Reading an antibody interface on an ankyrin repeat protein, one substitution at a time

An antibody that lands at the end of a helical repeat domain has to satisfy two kinds of chemistry at once. The surface here is rich in tyrosines, whose rings want packing and whose hydroxyls want hydrogen-bond partners. Threaded among them are arginines and lysines, whose charge is costly to bury without compensation. Small alanines and a few aliphatic side chains fill the gaps, and the chain ends in a short, flexible loop. The question is which binder side chains suit each part of this patch.

The target is an ankyrin repeat protein from Bacteroidetes bacterium 41-46, and the binder is an antibody Fv. Every structure and every outcome described here is calculated; nothing has been measured in a laboratory.

Target sequence: MEHFDYPGLDCTSGKILEACENGNIAILSSISDGKPILNEIEKKGISPLIVACRHGQIGIVRHILQHDYYVIDPQILAQAASVARESGYEQIRSLLTLYYIKYYRYSA

Starting binder, heavy chain (HC) and light chain (LC): VH: DVQLKQSGSSLVQPSQSLSVTCTVSGFSLTNYEIHWVRQSPGKGLEWLGVILSDGKPHYNAAFISRLSITKDNSKSQVFFKMNSLQARDTAIYYCARGSSSIDISSSIAYWGQGTSVTVSS VL: DIQVTQTPSSLSASLGGKVTITCKTSQDIYKYLAWYQHKPGKGPRLLIHYASTLEPGIPSRFSGSGSGRDYSFSISNLEPEDIATYYCLQDYRLLTFGGGTKLEIK

Binder residues carry the label HC or LC, and residues without a label belong to the target. Numbers run sequentially along each chain and do not follow an antibody numbering scheme. Each step is compared with the baseline, meaning the best design so far.

In the starting model, HC E33 hydrogen-bonds to Y106, while HC V50, L52 and H58 pack around that same tyrosine. On the light chain, LC D91 forms a salt bridge with R105, LC Y92 packs on P74 and Y100, and LC L94 and L95 pack on Y106.

Step 1 tries HC E33I + LC D91F. Predicted binding is greatly reduced, so the baseline stays. HC E33, in CDR-H1, had a hydrogen bond to Y106, and LC D91, in CDR-L3, had its salt bridge to R105. Neither isoleucine nor phenylalanine can replace those polar interactions, which is a likely reason for the loss. The variant has no reliable modelled placement, so its new contacts cannot be read, nor can the blame be divided.

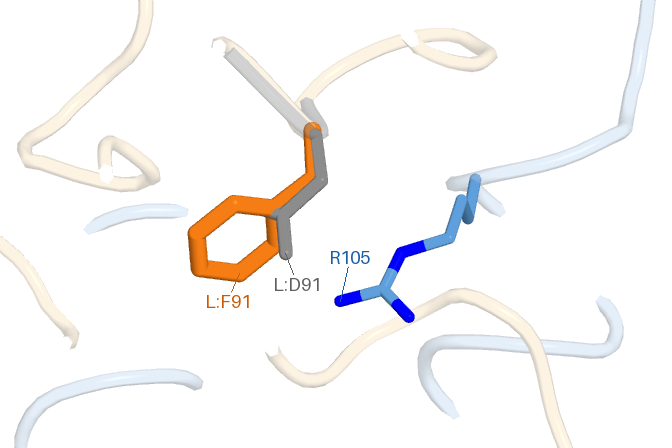
LC D91F beside target residue R105, with the old side chain in gray, the new one in orange and the target in blue, the variant being laid onto the earlier design's pose. Dashes in these pictures mark polar contacts in a single prediction; the discussion ignores those that don't recur across predictions.

Step 2 tries HC E33V + LC Y50N. Predicted affinity decreases, and the baseline is kept. Valine, like isoleucine, cannot make the hydrogen bond that HC E33 offers Y106. In CDR-L2, LC Y50 packs on A78, and asparagine is smaller and more polar, so it probably covers that alanine less well. Again the model settles on no dependable arrangement, and the two effects stay entangled.

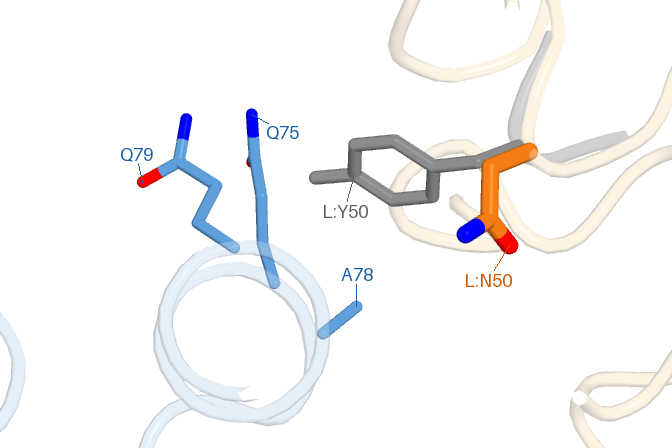
LC Y50N near target residues Q75, A78 and Q79, with the variant laid onto the earlier design's pose.

Step 3 moves to CDR-H3 with HC D103F + HC S105Q. Predicted binding is reduced, and the baseline does not change. HC D103 only brushes R93 beforehand, and HC S105 has no lasting contact with the target. With so little to lose at either position, and no reliable placement for the variant, the contacts do not explain the drop.

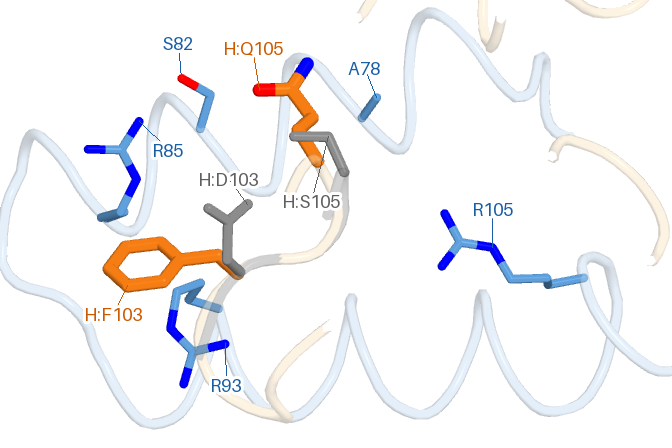
HC D103F and HC S105Q, drawn with target residues A78, S82, R85, R93 and R105.

Step 4 tries HC G98R + LC Y92D. Predicted affinity increases, and this design becomes the baseline. HC G98, in CDR-H3, touches nothing on the target; R98 hydrogen-bonds to Y106, even though it sits near the like-charged R105. LC Y92 gives up its packing on P74 and Y100, and D92 instead packs on Y104 and hydrogen-bonds to it. The whole pose shifts: HC H58 gains a hydrogen bond to the backbone of Y106, while LC D91 no longer packs on R105. New polar contacts to tyrosines may account for the gain, but neither substitution can claim it alone.

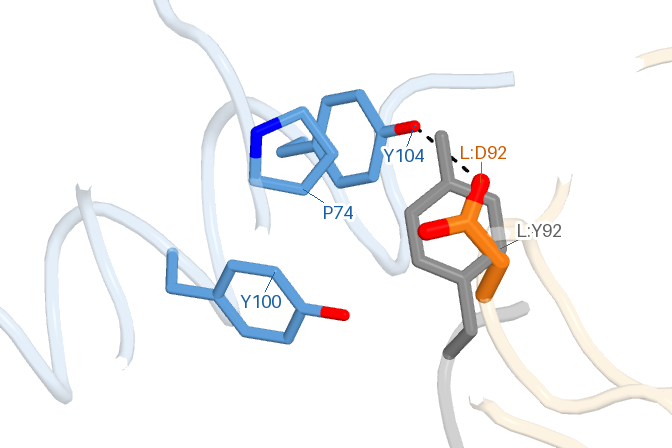
LC Y92D with target residues P74, Y100 and Y104.

Step 5 tests HC R98D by itself. Predicted binding is greatly reduced, and the baseline holds. An acid near R105 might look attractive on charge alone, yet the model finds no reliable pose for it. What is clearly at risk is the hydrogen bond between HC R98 and Y106, which a much shorter side chain may not reach.

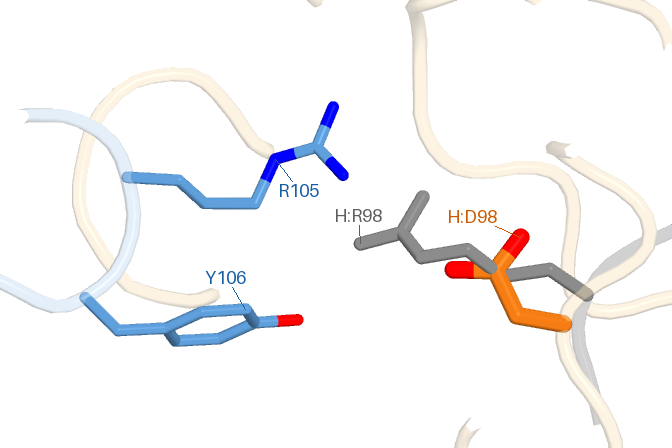
HC R98D near target residues R105 and Y106, with the variant laid onto the earlier design's pose.

Step 6 tries HC S101A + HC I104Y. Predicted affinity decreases, so both substitutions are dropped. HC residue 101 grazes T97 before and after. HC I104, also in CDR-H3, packs on A78, T97 and Y100; tyrosine keeps these contacts, adds A81, and hydrogen-bonds to the backbone of L96 and T97. On paper the interface looks richer, so the contacts do not explain the result.

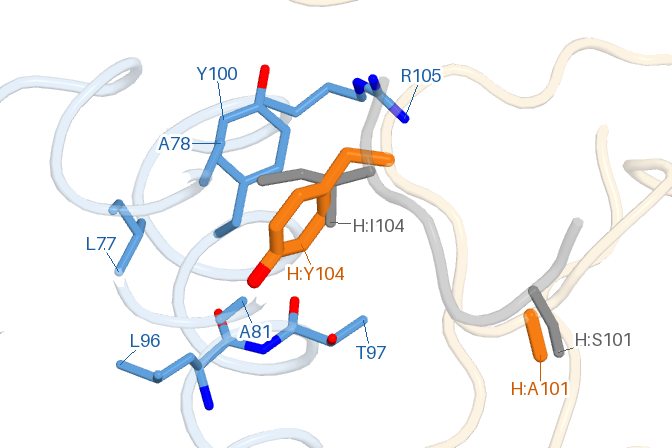
HC S101A and HC I104Y among target residues L77, A78, A81, L96, T97, Y100 and R105.

Step 7 returns to HC 98 with R98Y alone. Predicted binding is reduced, and the baseline remains. Tyrosine is large and can hydrogen-bond, but it lacks arginine's charge and long, flexible reach, which may be what the position uses. Without a dependable pose, that remains a guess.

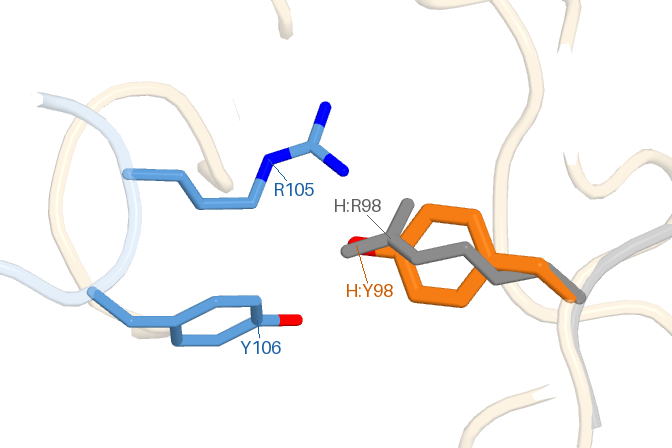
HC R98Y near target residues R105 and Y106, with the variant laid onto the earlier design's pose.

Step 8 tries HC L52G + LC Y32F. Predicted affinity decreases, and the baseline stands. HC L52, in CDR-H2, packs on I101 and Y106, whereas glycine has no side chain with which to do so. LC F32, in CDR-L1, packs more firmly on A78 and Y100 than tyrosine did, and LC R93 gains a hydrogen bond to the backbone of S107. The lost leucine packing probably outweighs these gains, though the pair is not separated.

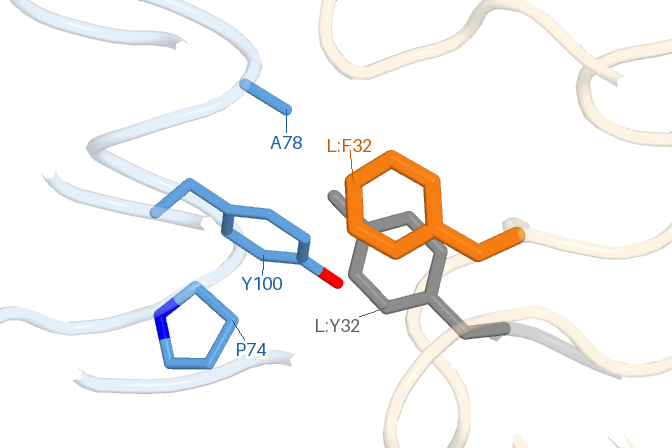
LC Y32F with target residues P74, A78 and Y100.

Step 9 tests LC L94Y alone. Predicted binding is improved, and the design becomes the baseline. This CDR-L3 residue keeps its backbone-to-backbone hydrogen bond with R105 and its packing on Y106. It loses contact with A108, but the tyrosine side chain gains a hydrogen bond to the backbone of Y106. An aromatic ring with a polar end plausibly suits this spot better than a purely greasy leucine, and here the credit belongs to a single substitution.

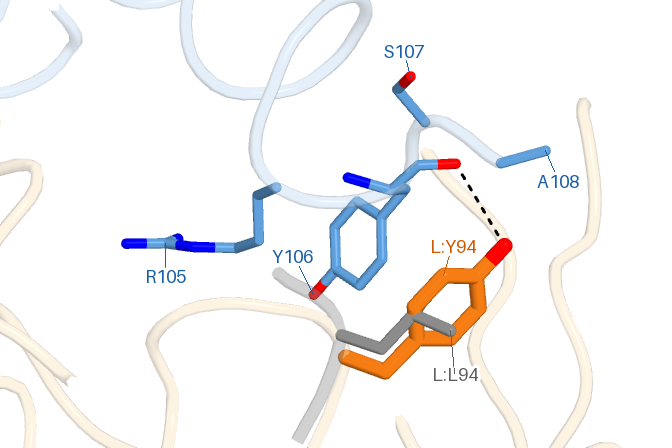
LC L94Y with target residues R105, Y106, S107 and A108.

Step 10 tries LC D91Y + LC L95E. Predicted affinity increases, and the pair is carried forward. By now LC D91 makes only slight contact with R105; Y91 hydrogen-bonds to R105 through its backbone. LC L95 packs on Y106, and E95 keeps that packing while adding a hydrogen bond to the same tyrosine, a likely contributor. On the heavy chain, W47 now packs on Y106, R98 on I101, and L52 on K102 instead of I101, while E33 loses its hydrogen bond to Y106. The share owed to each substitution is unknown.

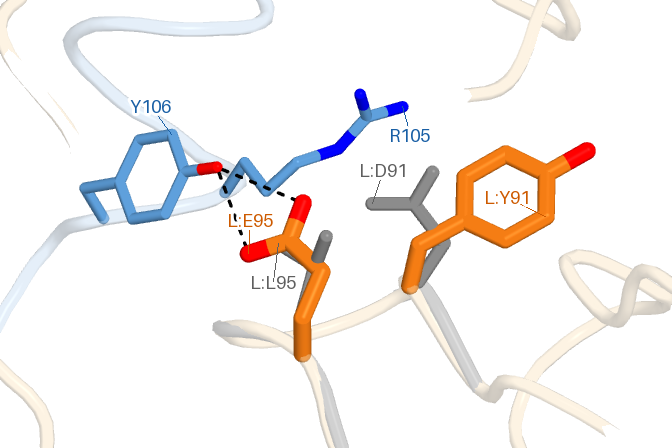
LC D91Y and LC L95E with target residues R105 and Y106, the old binder being laid onto the new pose.

Step 11 tries HC L52V + HC R98D. Predicted binding is reduced, and the baseline is unchanged. V52 packs on I101 and Y106 but no longer on K102, and D98 loses the packing that R98 had on I101. Nearby, HC D54 loses its salt bridge with K102, and HC K56 comes close to that lysine. Trading an attraction for a repulsion is a reasonable explanation, although which substitution causes it is unclear.

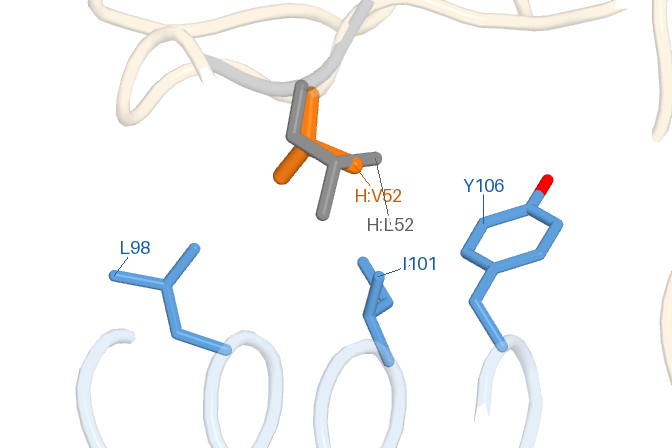
HC L52V with target residues L98, I101 and Y106, the old binder being laid onto the new pose.

Step 12 tries HC N31S + LC D92N. Predicted binding is essentially unchanged, and the baseline is retained. HC N31 merely grazes L98, and serine loses even that. LC N92 hydrogen-bonds to Y100 and Y104 and packs on Y104, where D92 has only light contact. These extra contacts bring no predicted benefit, and the model does not show why.

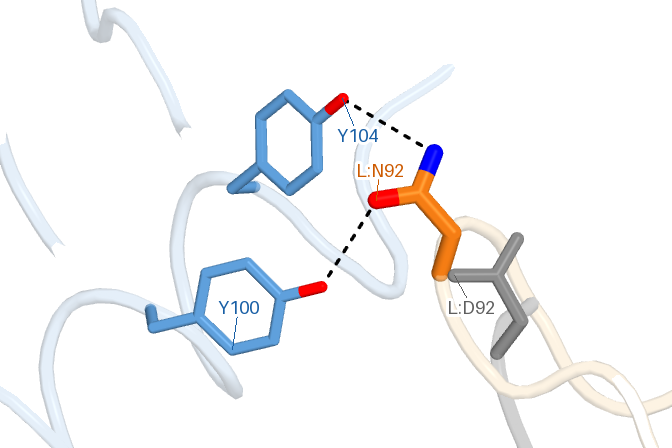
LC D92N with target residues Y100 and Y104.

Step 13 tries HC R98I + LC Y91W. Predicted affinity decreases sharply, and the baseline stays. I98 no longer reaches the target, whereas R98 packed on I101. LC W91 keeps the backbone hydrogen bond to R105 and packs on that arginine as well. HC E33 even gains a salt bridge with R105, but HC I104 loses its backbone hydrogen bond there. Loss of the long arginine side chain may matter most, but the bulkier tryptophan cannot be cleared.

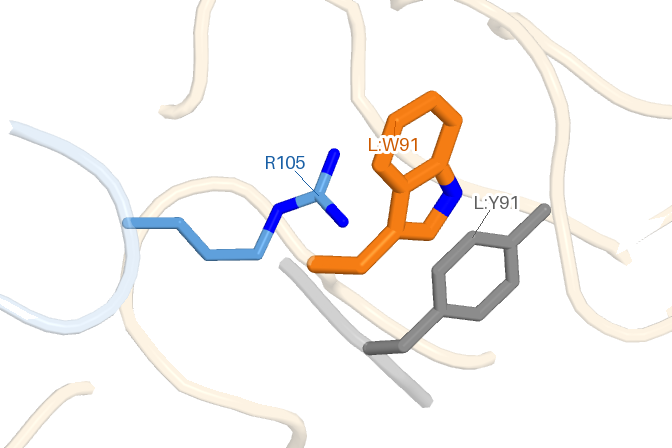
LC Y91W with target residue R105.

Step 14 tests LC D92Y alone. Predicted binding is about the same, and the baseline is kept. Y92 packs on P74 and hydrogen-bonds to Y100 through its backbone. HC I104 gains packing on L77 and A81 but exchanges its backbone hydrogen bond to R105 for one to T97, and HC L52 leaves K102. Gains and losses may simply offset one another.

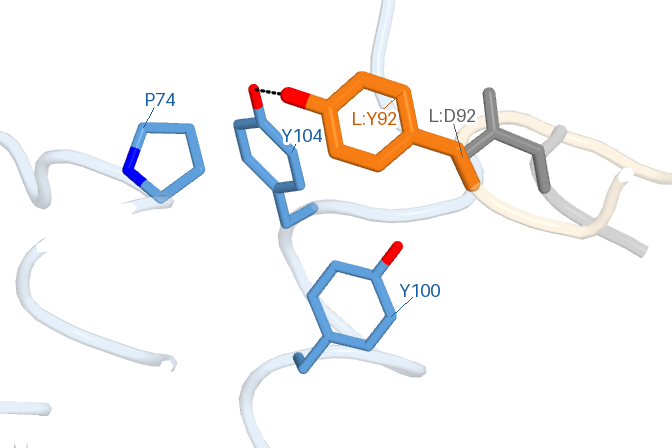
LC D92Y with target residues P74, Y100 and Y104.

Step 15 tries HC S53N + LC Y32E. Predicted binding is improved, and the design becomes the baseline. HC N53, in CDR-H2, packs on L98, which S53 only grazes. LC E32 packs on Y100, hydrogen-bonds to it and forms a salt bridge with R105, while HC I104 loses its backbone hydrogen bond to R105. Placing a negative charge against that arginine is a plausible source of the gain, though HC S53N may share in it.

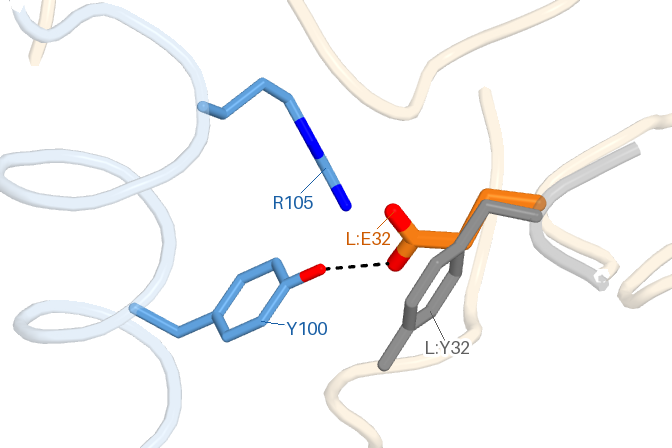
LC Y32E with target residues Y100 and R105.

The design from step 15 is the best overall, with predicted binding far better than that of the starting design. It carries HC S53N + HC G98R and LC Y32E + LC D91Y + LC Y92D + LC L94Y + LC L95E.

Best design, heavy and light chains: VH: DVQLKQSGSSLVQPSQSLSVTCTVSGFSLTNYEIHWVRQSPGKGLEWLGVILNDGKPHYNAAFISRLSITKDNSKSQVFFKMNSLQARDTAIYYCARRSSSIDISSSIAYWGQGTSVTVSS VL: DIQVTQTPSSLSASLGGKVTITCKTSQDIYKELAWYQHKPGKGPRLLIHYASTLEPGIPSRFSGSGSGRDYSFSISNLEPEDIATYYCLQYDRYETFGGGTKLEIK

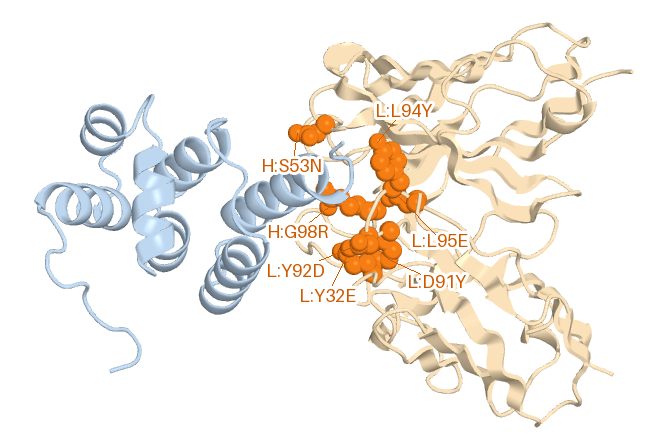
The whole final complex, with the target in pale blue, the binder in pale orange, and the side chains that differ from the start as orange spheres.

What, then, does this target want from a binder? The predictions favor surrounding Y106 with both packing and polar partners. LC 94 does best with tyrosine, the clearest lesson because it was tested alone. Glutamate at LC 95 looks favorable too, though it arrived with LC D91Y. HC 52 appears to need leucine's bulk, since glycine and valine both came with losses, each alongside another substitution.

HC 98 favors a long, basic side chain: aspartate and tyrosine each fail there on their own, so a nearby arginine on the target is not sufficient reason to install an acid. Opposite R105, an acid at LC 32 looks useful, and HC D54 plays a similar part against K102. HC E33 is best left alone, as both aliphatic replacements accompanied losses, even though its contacts change as the pose moves. LC 92 is forgiving in the later design, where aspartate, asparagine and tyrosine score alike. The predictions advise against trimming the packing around Y106, and against assuming that more contacts mean stronger binding, as HC S101A + HC I104Y shows.